Engineer: What surface does this nanobody cover on its target, Nocardia DNA-directed RNA polymerase subunit beta?

The target, possibly a single domain, is: MAMVDDTLGAITMPAELAARVRLHMQRQGIRLGPIISHPRSSRWTWLVRPDIPDDVATFARLFRAQIAVARPGGEIALPSPVRRHRGFRCWSQAPADGYRPSGMVVLTAVDACGGLSRRHRC

The starting binder is: QVQLQESGGGLVQAGGSLRLSCAASGITSSNNAVAWYRQTPGKQRERIAIILFSLPPTYVDSVKGRFTISRDDAKNTMYLQMNSLIPEDTAVYYCNLRPLFDDDGPRFWGRGTQVTVSS

Co-folded model of the target and the binder:
């Protein structure tokens, strides 16, 4: 488990949307950073720099679109180095260094992919 | 290149109102984070209001209910309506624009406009 703080944040979204967001970011030349797959819930989590404003109205809008932003003081469940298969959390994009994208940039990619209830092609 | 120019600052009595404007040139899209910051001497520049694409505006607690950020995309201008001003609002106010196409893209700043609230 890792703690959400002023250096580590997380954005969780449905896996189908996440796959489109990943492709969009790649097309735009944006580094992906670490991404966790949650097979049981069919969701992916981006690890990000936590720059999204901590505002109730913003988080409520995102939540209605099935997008969860981890709040300060929360926990992020990381893949186990020992347990690496069979429906457990795993890295869709493994950490390579300390890099994590801006949370706001990831949300812009989500919006471009129609994830905020707008219809856009990626 | 993006250039930002603030206007609307000045001296106002406590309880009064001001409307700040930030005219932007060189903008090629609306996928930006637009924000107002303020800075008092000896302190770090503080983001007080932000619009992030289609999401609701967000404010720090000290200005909620008194300040309103908005933008007019047709005029490439953003605004900060400041009501019920108090002496603690005295600061240099900066507009800020961050394109959200690049993770490491440039942040653009205006030169700032002074707001002074007298008691």
């Amino acid at each position: 488990m890792a703690m959400v703080d002023d250096t580590l944040g997380a954005i969780t979204m449905p896996a189908e949307l996440a796959a489109r967001v990943r492709l969009h970011m790649q097309r735009q030349g944006i580094r992906l950073g670490p991404i966790i797959s949650h097979p049981r819930s069919s969701r992916w989590t981006w690890l990000v720099r936590p720059d999204i404003p901590d505002d109730v109205a913003t988080f409520a809008r995102l939540f209605r679109a099935q997008i969860a932003v981890a709040r300060p003081g929360g926990e992020i469940a990381l893949p186990s180095p020992v347990r690496r298969h069979r429906g457990f959390r795993c890295w869709s994009q493994a950490p390579a260094d300390g890099y994590r994208p801006s949370g706001m940039v990831v949300l812009t990619a989500v919006d471009a992919c129609g994830g905020l209830s707008r219809r856009h092609r990626c | 290149q993006v250039q930002l120019q603030e206007s609307g600052g000045g001296l106002v009595q406590a309880g009064g109102s001001l409307r700040l404007s930030c005219a932007a040139s060189g903008i090629t899209s609306s996928n930006n984070a637009v924000a107002w910051y303020r800075q008092t001497p000896g302190k770090q520049r503080e983001r007080i209001a932000i619009i992030l694409f289609s999401l609701p505006p967000t404010y720090v607690d000290s200005v909620k209910g008194r300040f309103t950020i908005s933008r007019d995309d047709a005029k490439n201008t953003m605004y900060l309506q400041m009501n019920s001003l108090i002496p603690e609002d005295t600061a240099v106010y900066y507009c800020n624009l961050r394109p959200l196409f690049d993770d490491d893209g440039p942040r653009f700043w205006g030169r700032g406009t002074q707001v002074t609230v007298s008691s």

Analyst: The modelled site spans helices bearing M104, L107 and T108 and neighbouring loops, one with P53 among the acidic D51, D54 and D55. Numbering is sequential along each chain, with no antibody scheme. All structures, and all verdicts on whether an edit helps, hurts or preserves binding, are computed rather than measured.

Engineer: What does P56V in CDR2 do?

Analyst: It ranks lower than the start. Neither design can be placed reliably on the target, so contacts cannot explain why.

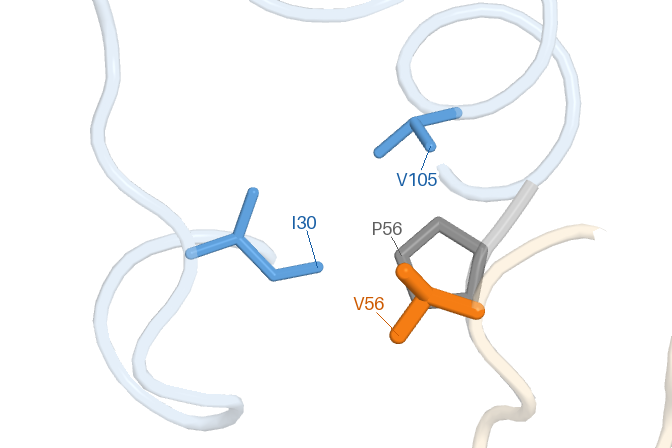
P56V near target I30 and V105, with the old binder overlaid on the new pose, the old side chain gray, the new one orange and target residues blue. Only one of the repeated predictions is pictured each time, with dashes for its possible hydrogen bonds; the description keeps to bonds found in a majority of the models.

Engineer: And L55G, next door?

Analyst: This also ranks lower, again without a dependable pose to interpret. The start remains the parent sequence, the best design so far and the basis for each comparison.

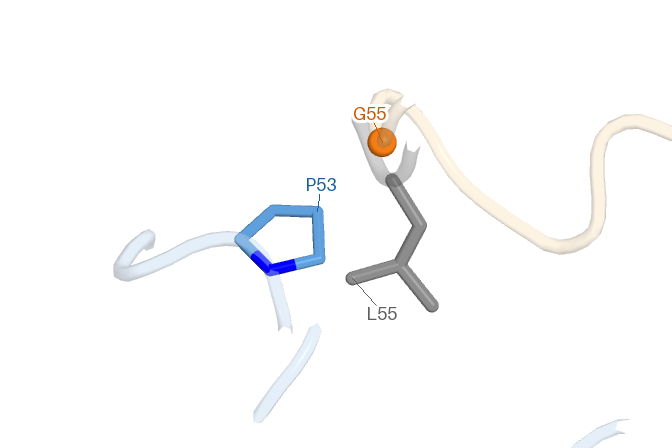
L55G near target P53, with the old binder overlaid on the new pose.

Engineer: How does L100V in CDR3 fare?

Analyst: It ranks higher and becomes the parent sequence. A credible pose emerges, with the valine against target T108. The shorter, branched side chain may fit this helix more easily, though there are no reliable leucine contacts to compare.

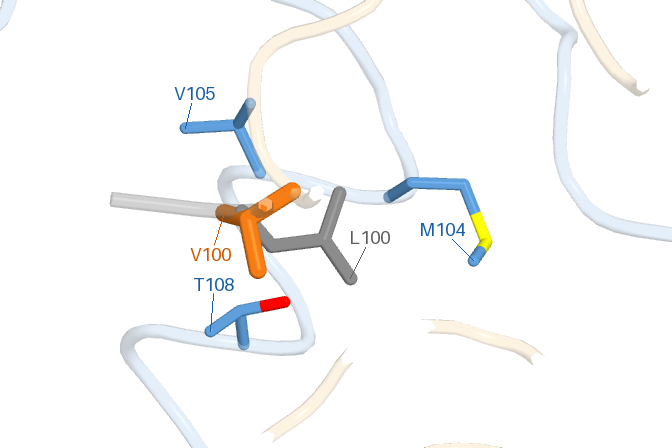
L100V with target M104, V105 and T108.

Engineer: What about L52G in CDR2 with D102E in CDR3?

Analyst: The pair ranks far lower, and the pose becomes uncertain. In the parent sequence, L52 nestles against target P53, T58 and M104, while binder D102 has no lasting contact. Removing leucine's hydrophobic bulk is the likelier cause, but this round does not separate the edits.

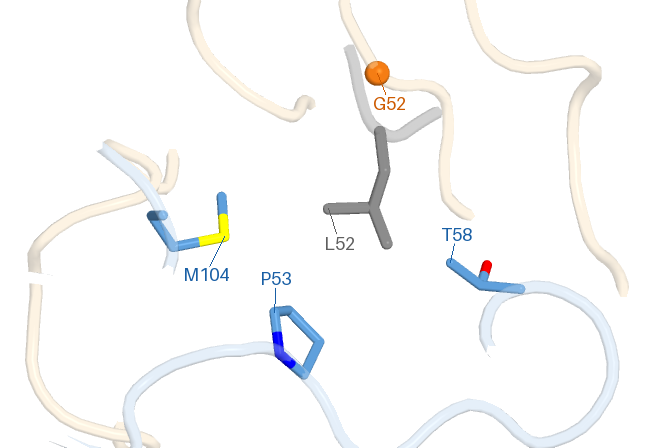
L52G overlaid on the earlier pose, with target P53, T58 and M104.

Engineer: And A33S in CDR1 with G105T in CDR3?

Analyst: Together they rank higher, and both carry forward. Binder residue 33 only grazes target M104 before and after, whereas the threonine rests against M104 where glycine had no stable partner. Binder D103 also gains a hydrogen bond to target Y99. Better coverage of the methionine may help, though neither edit earns the credit alone.

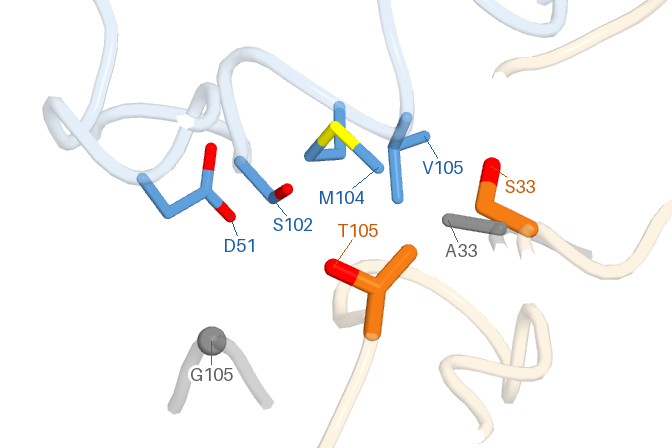
G105T and A33S with target D51, S102, M104 and V105, the old binder overlaid on the new pose.

Engineer: What happens with F53R in CDR2 and D104S in CDR3?

Analyst: That design ranks far lower and has no trustworthy pose. In the parent sequence, F53 lies across target M104, L107, T108, D111 and L116, a largely nonpolar patch that probably suits a ring better than a charge. Binder D104 forms a salt bridge with target R49, although it also sits near the like-charged target D51. Either edit could contribute.

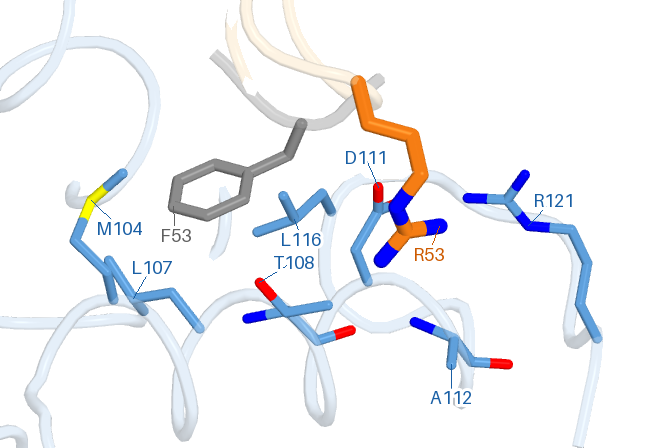
F53R overlaid on the earlier pose, with target residues including M104, L107, T108, D111 and L116.

Engineer: What does reversing a charge with D102R do?

Analyst: It ranks higher and is kept. The aspartate only brushes target I30 and V105, while arginine lies against target G29 and I30. Its longer reach to this loop plausibly outweighs losing the hydrogen bond from binder D103 to target Y99.

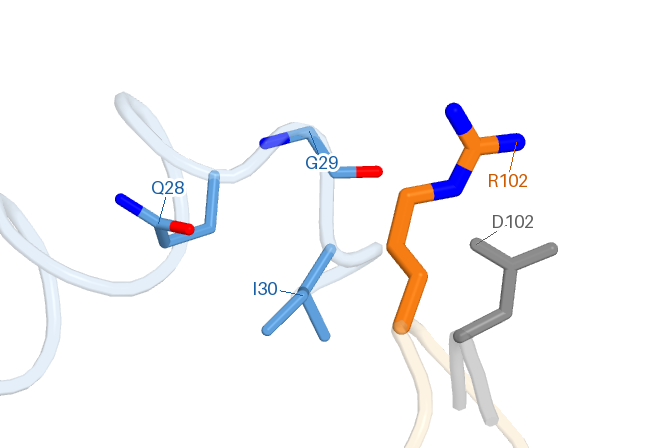
D102R with target Q28, G29 and I30.

Engineer: Back in CDR2, what about L52Y?

Analyst: It ranks far lower. Tyrosine keeps leucine's contacts with target P53 and M104 but loses target T58, and the pose shifts. The binder's framework R47 loses its hydrogen bond to the target D54 backbone and its salt bridge with target D55, and binder I50 leaves P53. New contacts with target R49, A57 and R61 do not compensate. With the glycine round, this suggests a space sized for leucine.

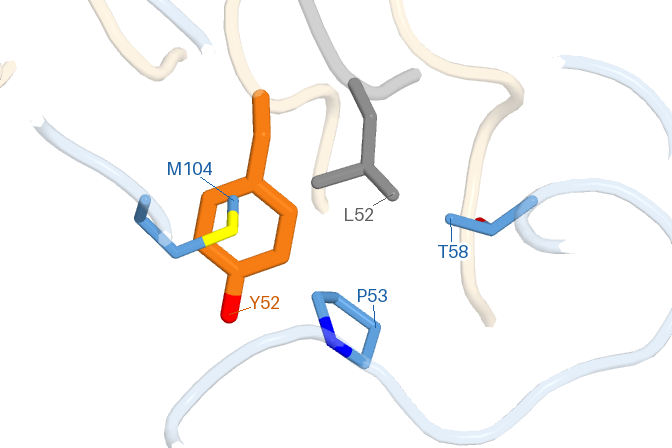
L52Y with target P53, T58 and M104.

Engineer: And F53N by itself?

Analyst: Asparagine ranks lower, so phenylalanine stays. It hydrogen-bonds to target T108 and touches D111, but gives up the ring's contacts with target M104, L107 and L116. Binder L52 trades target T58 for L107, and hydrogen bonds to target D54 and D55 disappear. Broad nonpolar coverage seems worth more here than the new polar bond.

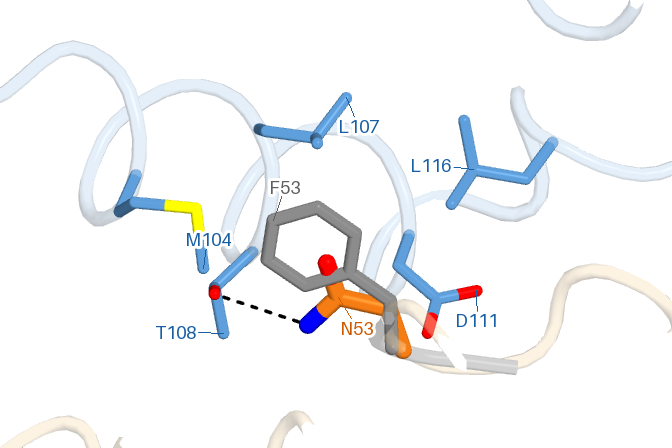
F53N with target M104, L107, T108, D111 and L116.

Engineer: How does S33N in CDR1 compare?

Analyst: It ranks higher and joins the parent sequence. Serine scarcely reaches target M104, while asparagine settles against it, and binder L52 no longer does. The extra length probably lets CDR1 fit the methionine more closely.

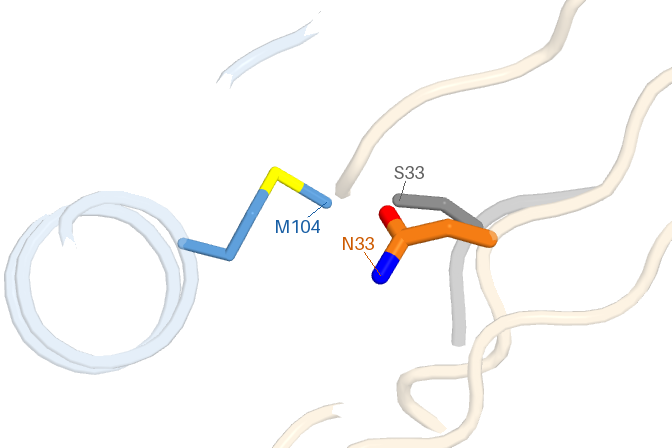
S33N with target M104.

Engineer: What about P99L in CDR3?

Analyst: The ranking is about the same, so proline stays. Neither side chain holds a target contact. Binder R98 gains packing with target D51, and binder V100 with target V105, while binder T105 leaves target M104. These changes may cancel.

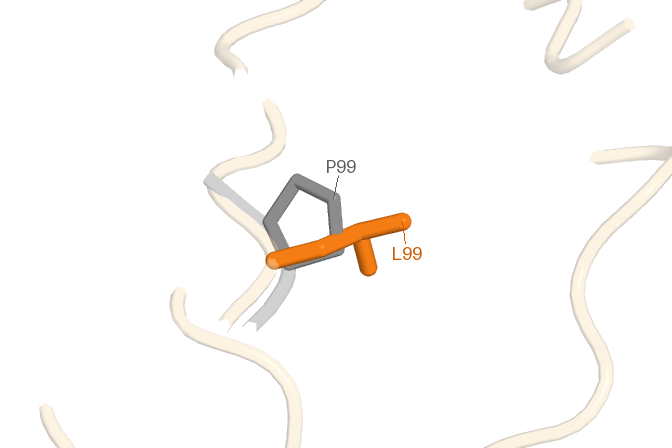
P99L, with no target residue near enough to draw.

Engineer: And F101D, in the same loop?

Analyst: It ranks far lower. Direct contacts explain little, since phenylalanine has no steady partner on the target and aspartate only skims target I30. Elsewhere, binder R102 loses a hydrogen bond to the target G29 backbone and binder T105 leaves target M104, while other CDR3 residues gain contacts with target R49, D51 and M104. The ring might support the loop's shape, or the added charge might disturb it.

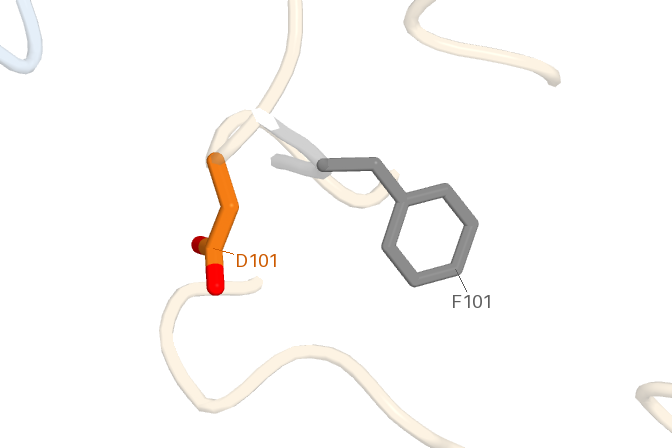
F101D, with no target residue close enough to show.

Engineer: What if P99L comes with P106G, also in CDR3?

Analyst: The pair ranks roughly level with the parent sequence and is not kept. Neither position engages the target before or after. Binder R98 exchanges its polar bonds to target D51 for contact with P53. Binder V100 gains target M104 and V105 as binder T105 loses M104, so contacts seem to redistribute without net benefit.

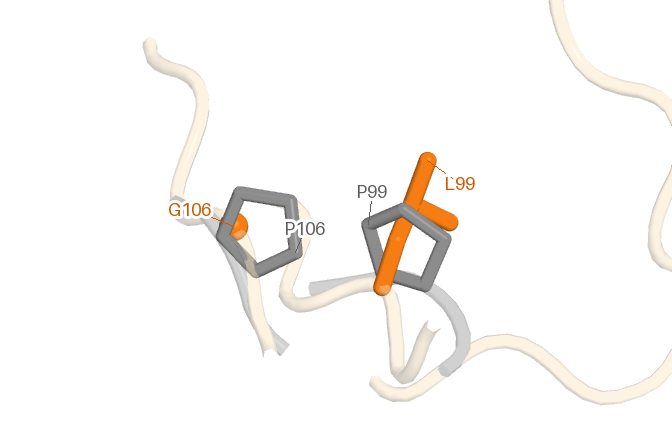
P99L and P106G, with no target residue within drawing range.

Engineer: What does R107Q in CDR3 change?

Analyst: The rank holds about steady, and arginine stays. Its faint contact with target D51 disappears. Binder R98 loses its D51 salt bridge and its contact with target M104 but reaches P53, while binder T105 gains a hydrogen bond to target S102, perhaps offsetting the losses.

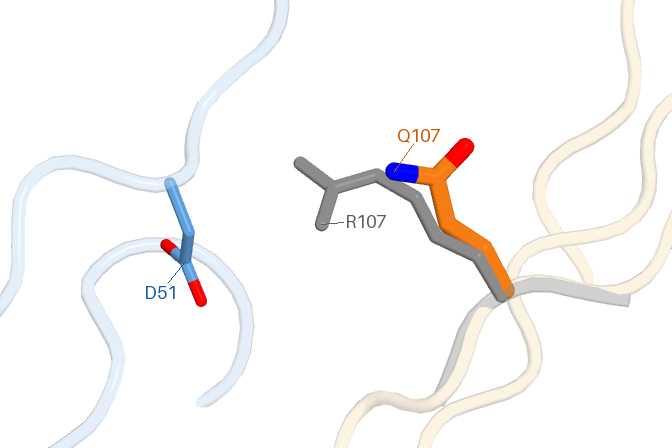
R107Q with target D51.

Engineer: And R98N, at the base of CDR3?

Analyst: It ranks about the same and is not adopted. Arginine forms a salt bridge with target D51, hydrogen-bonds to its backbone and leans on target M104, whereas asparagine merely grazes M104. Binder T105 also leaves M104. However, binder V100 gains target V105, and binder R102 bonds to the target Q28 backbone, so arginine's contacts appear replaceable.

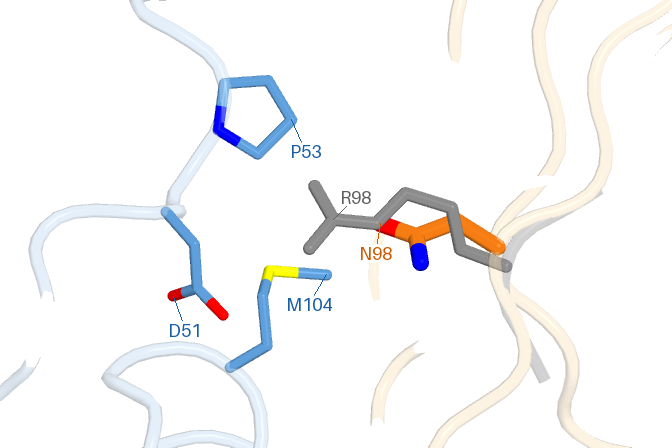
R98N with target D51, P53 and M104.

Engineer: Which design is best overall?

Analyst: The one carrying A33N, reached through serine, plus L100V, D102R and G105T. It ranks far higher than the start, and its interface is predicted with confidence.

Its sequence is: QVQLQESGGGLVQAGGSLRLSCAASGITSSNNNVAWYRQTPGKQRERIAIILFSLPPTYVDSVKGRFTISRDDAKNTMYLQMNSLIPEDTAVYYCNLRPVFRDDTPRFWGRGTQVTVSS

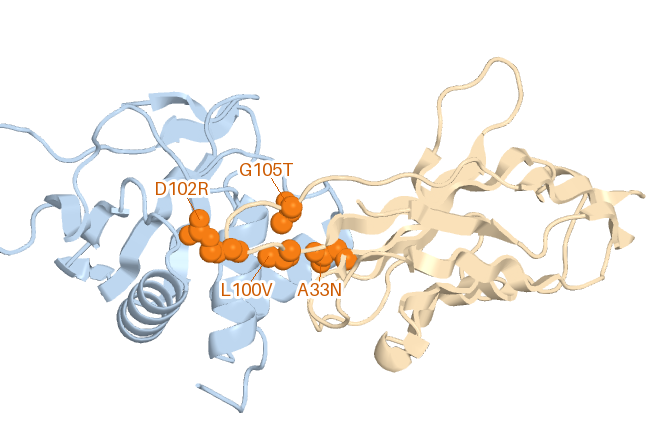
The final complex, with the target pale blue, the binder pale orange and side chains that differ from the start as orange spheres.

Engineer: What does this target want from a binder?

Analyst: The predictions favor a hydrophobic centre in CDR2, with aromatic F53 across the target patch around M104, L107 and L116, and medium-sized L52 against target P53 and T58. Around it they favor compact side chains, binder N33 and T105 on target M104 and binder V100 on target T108, though T105 enters only in a paired edit. The long binder R102 reaches target G29 and I30.

Polar contacts complete the modelled interface: binder R47 and T58 bond to target D55, and binder S54 to target D111, although no round edits them. Binder positions 98, 99, 106 and 107 tolerate the edits tried. The predictions argue against making binder residue 52 much smaller or larger, putting a polar side chain at 53, or replacing F101 with aspartate, even though that ring has no steady contact with the target.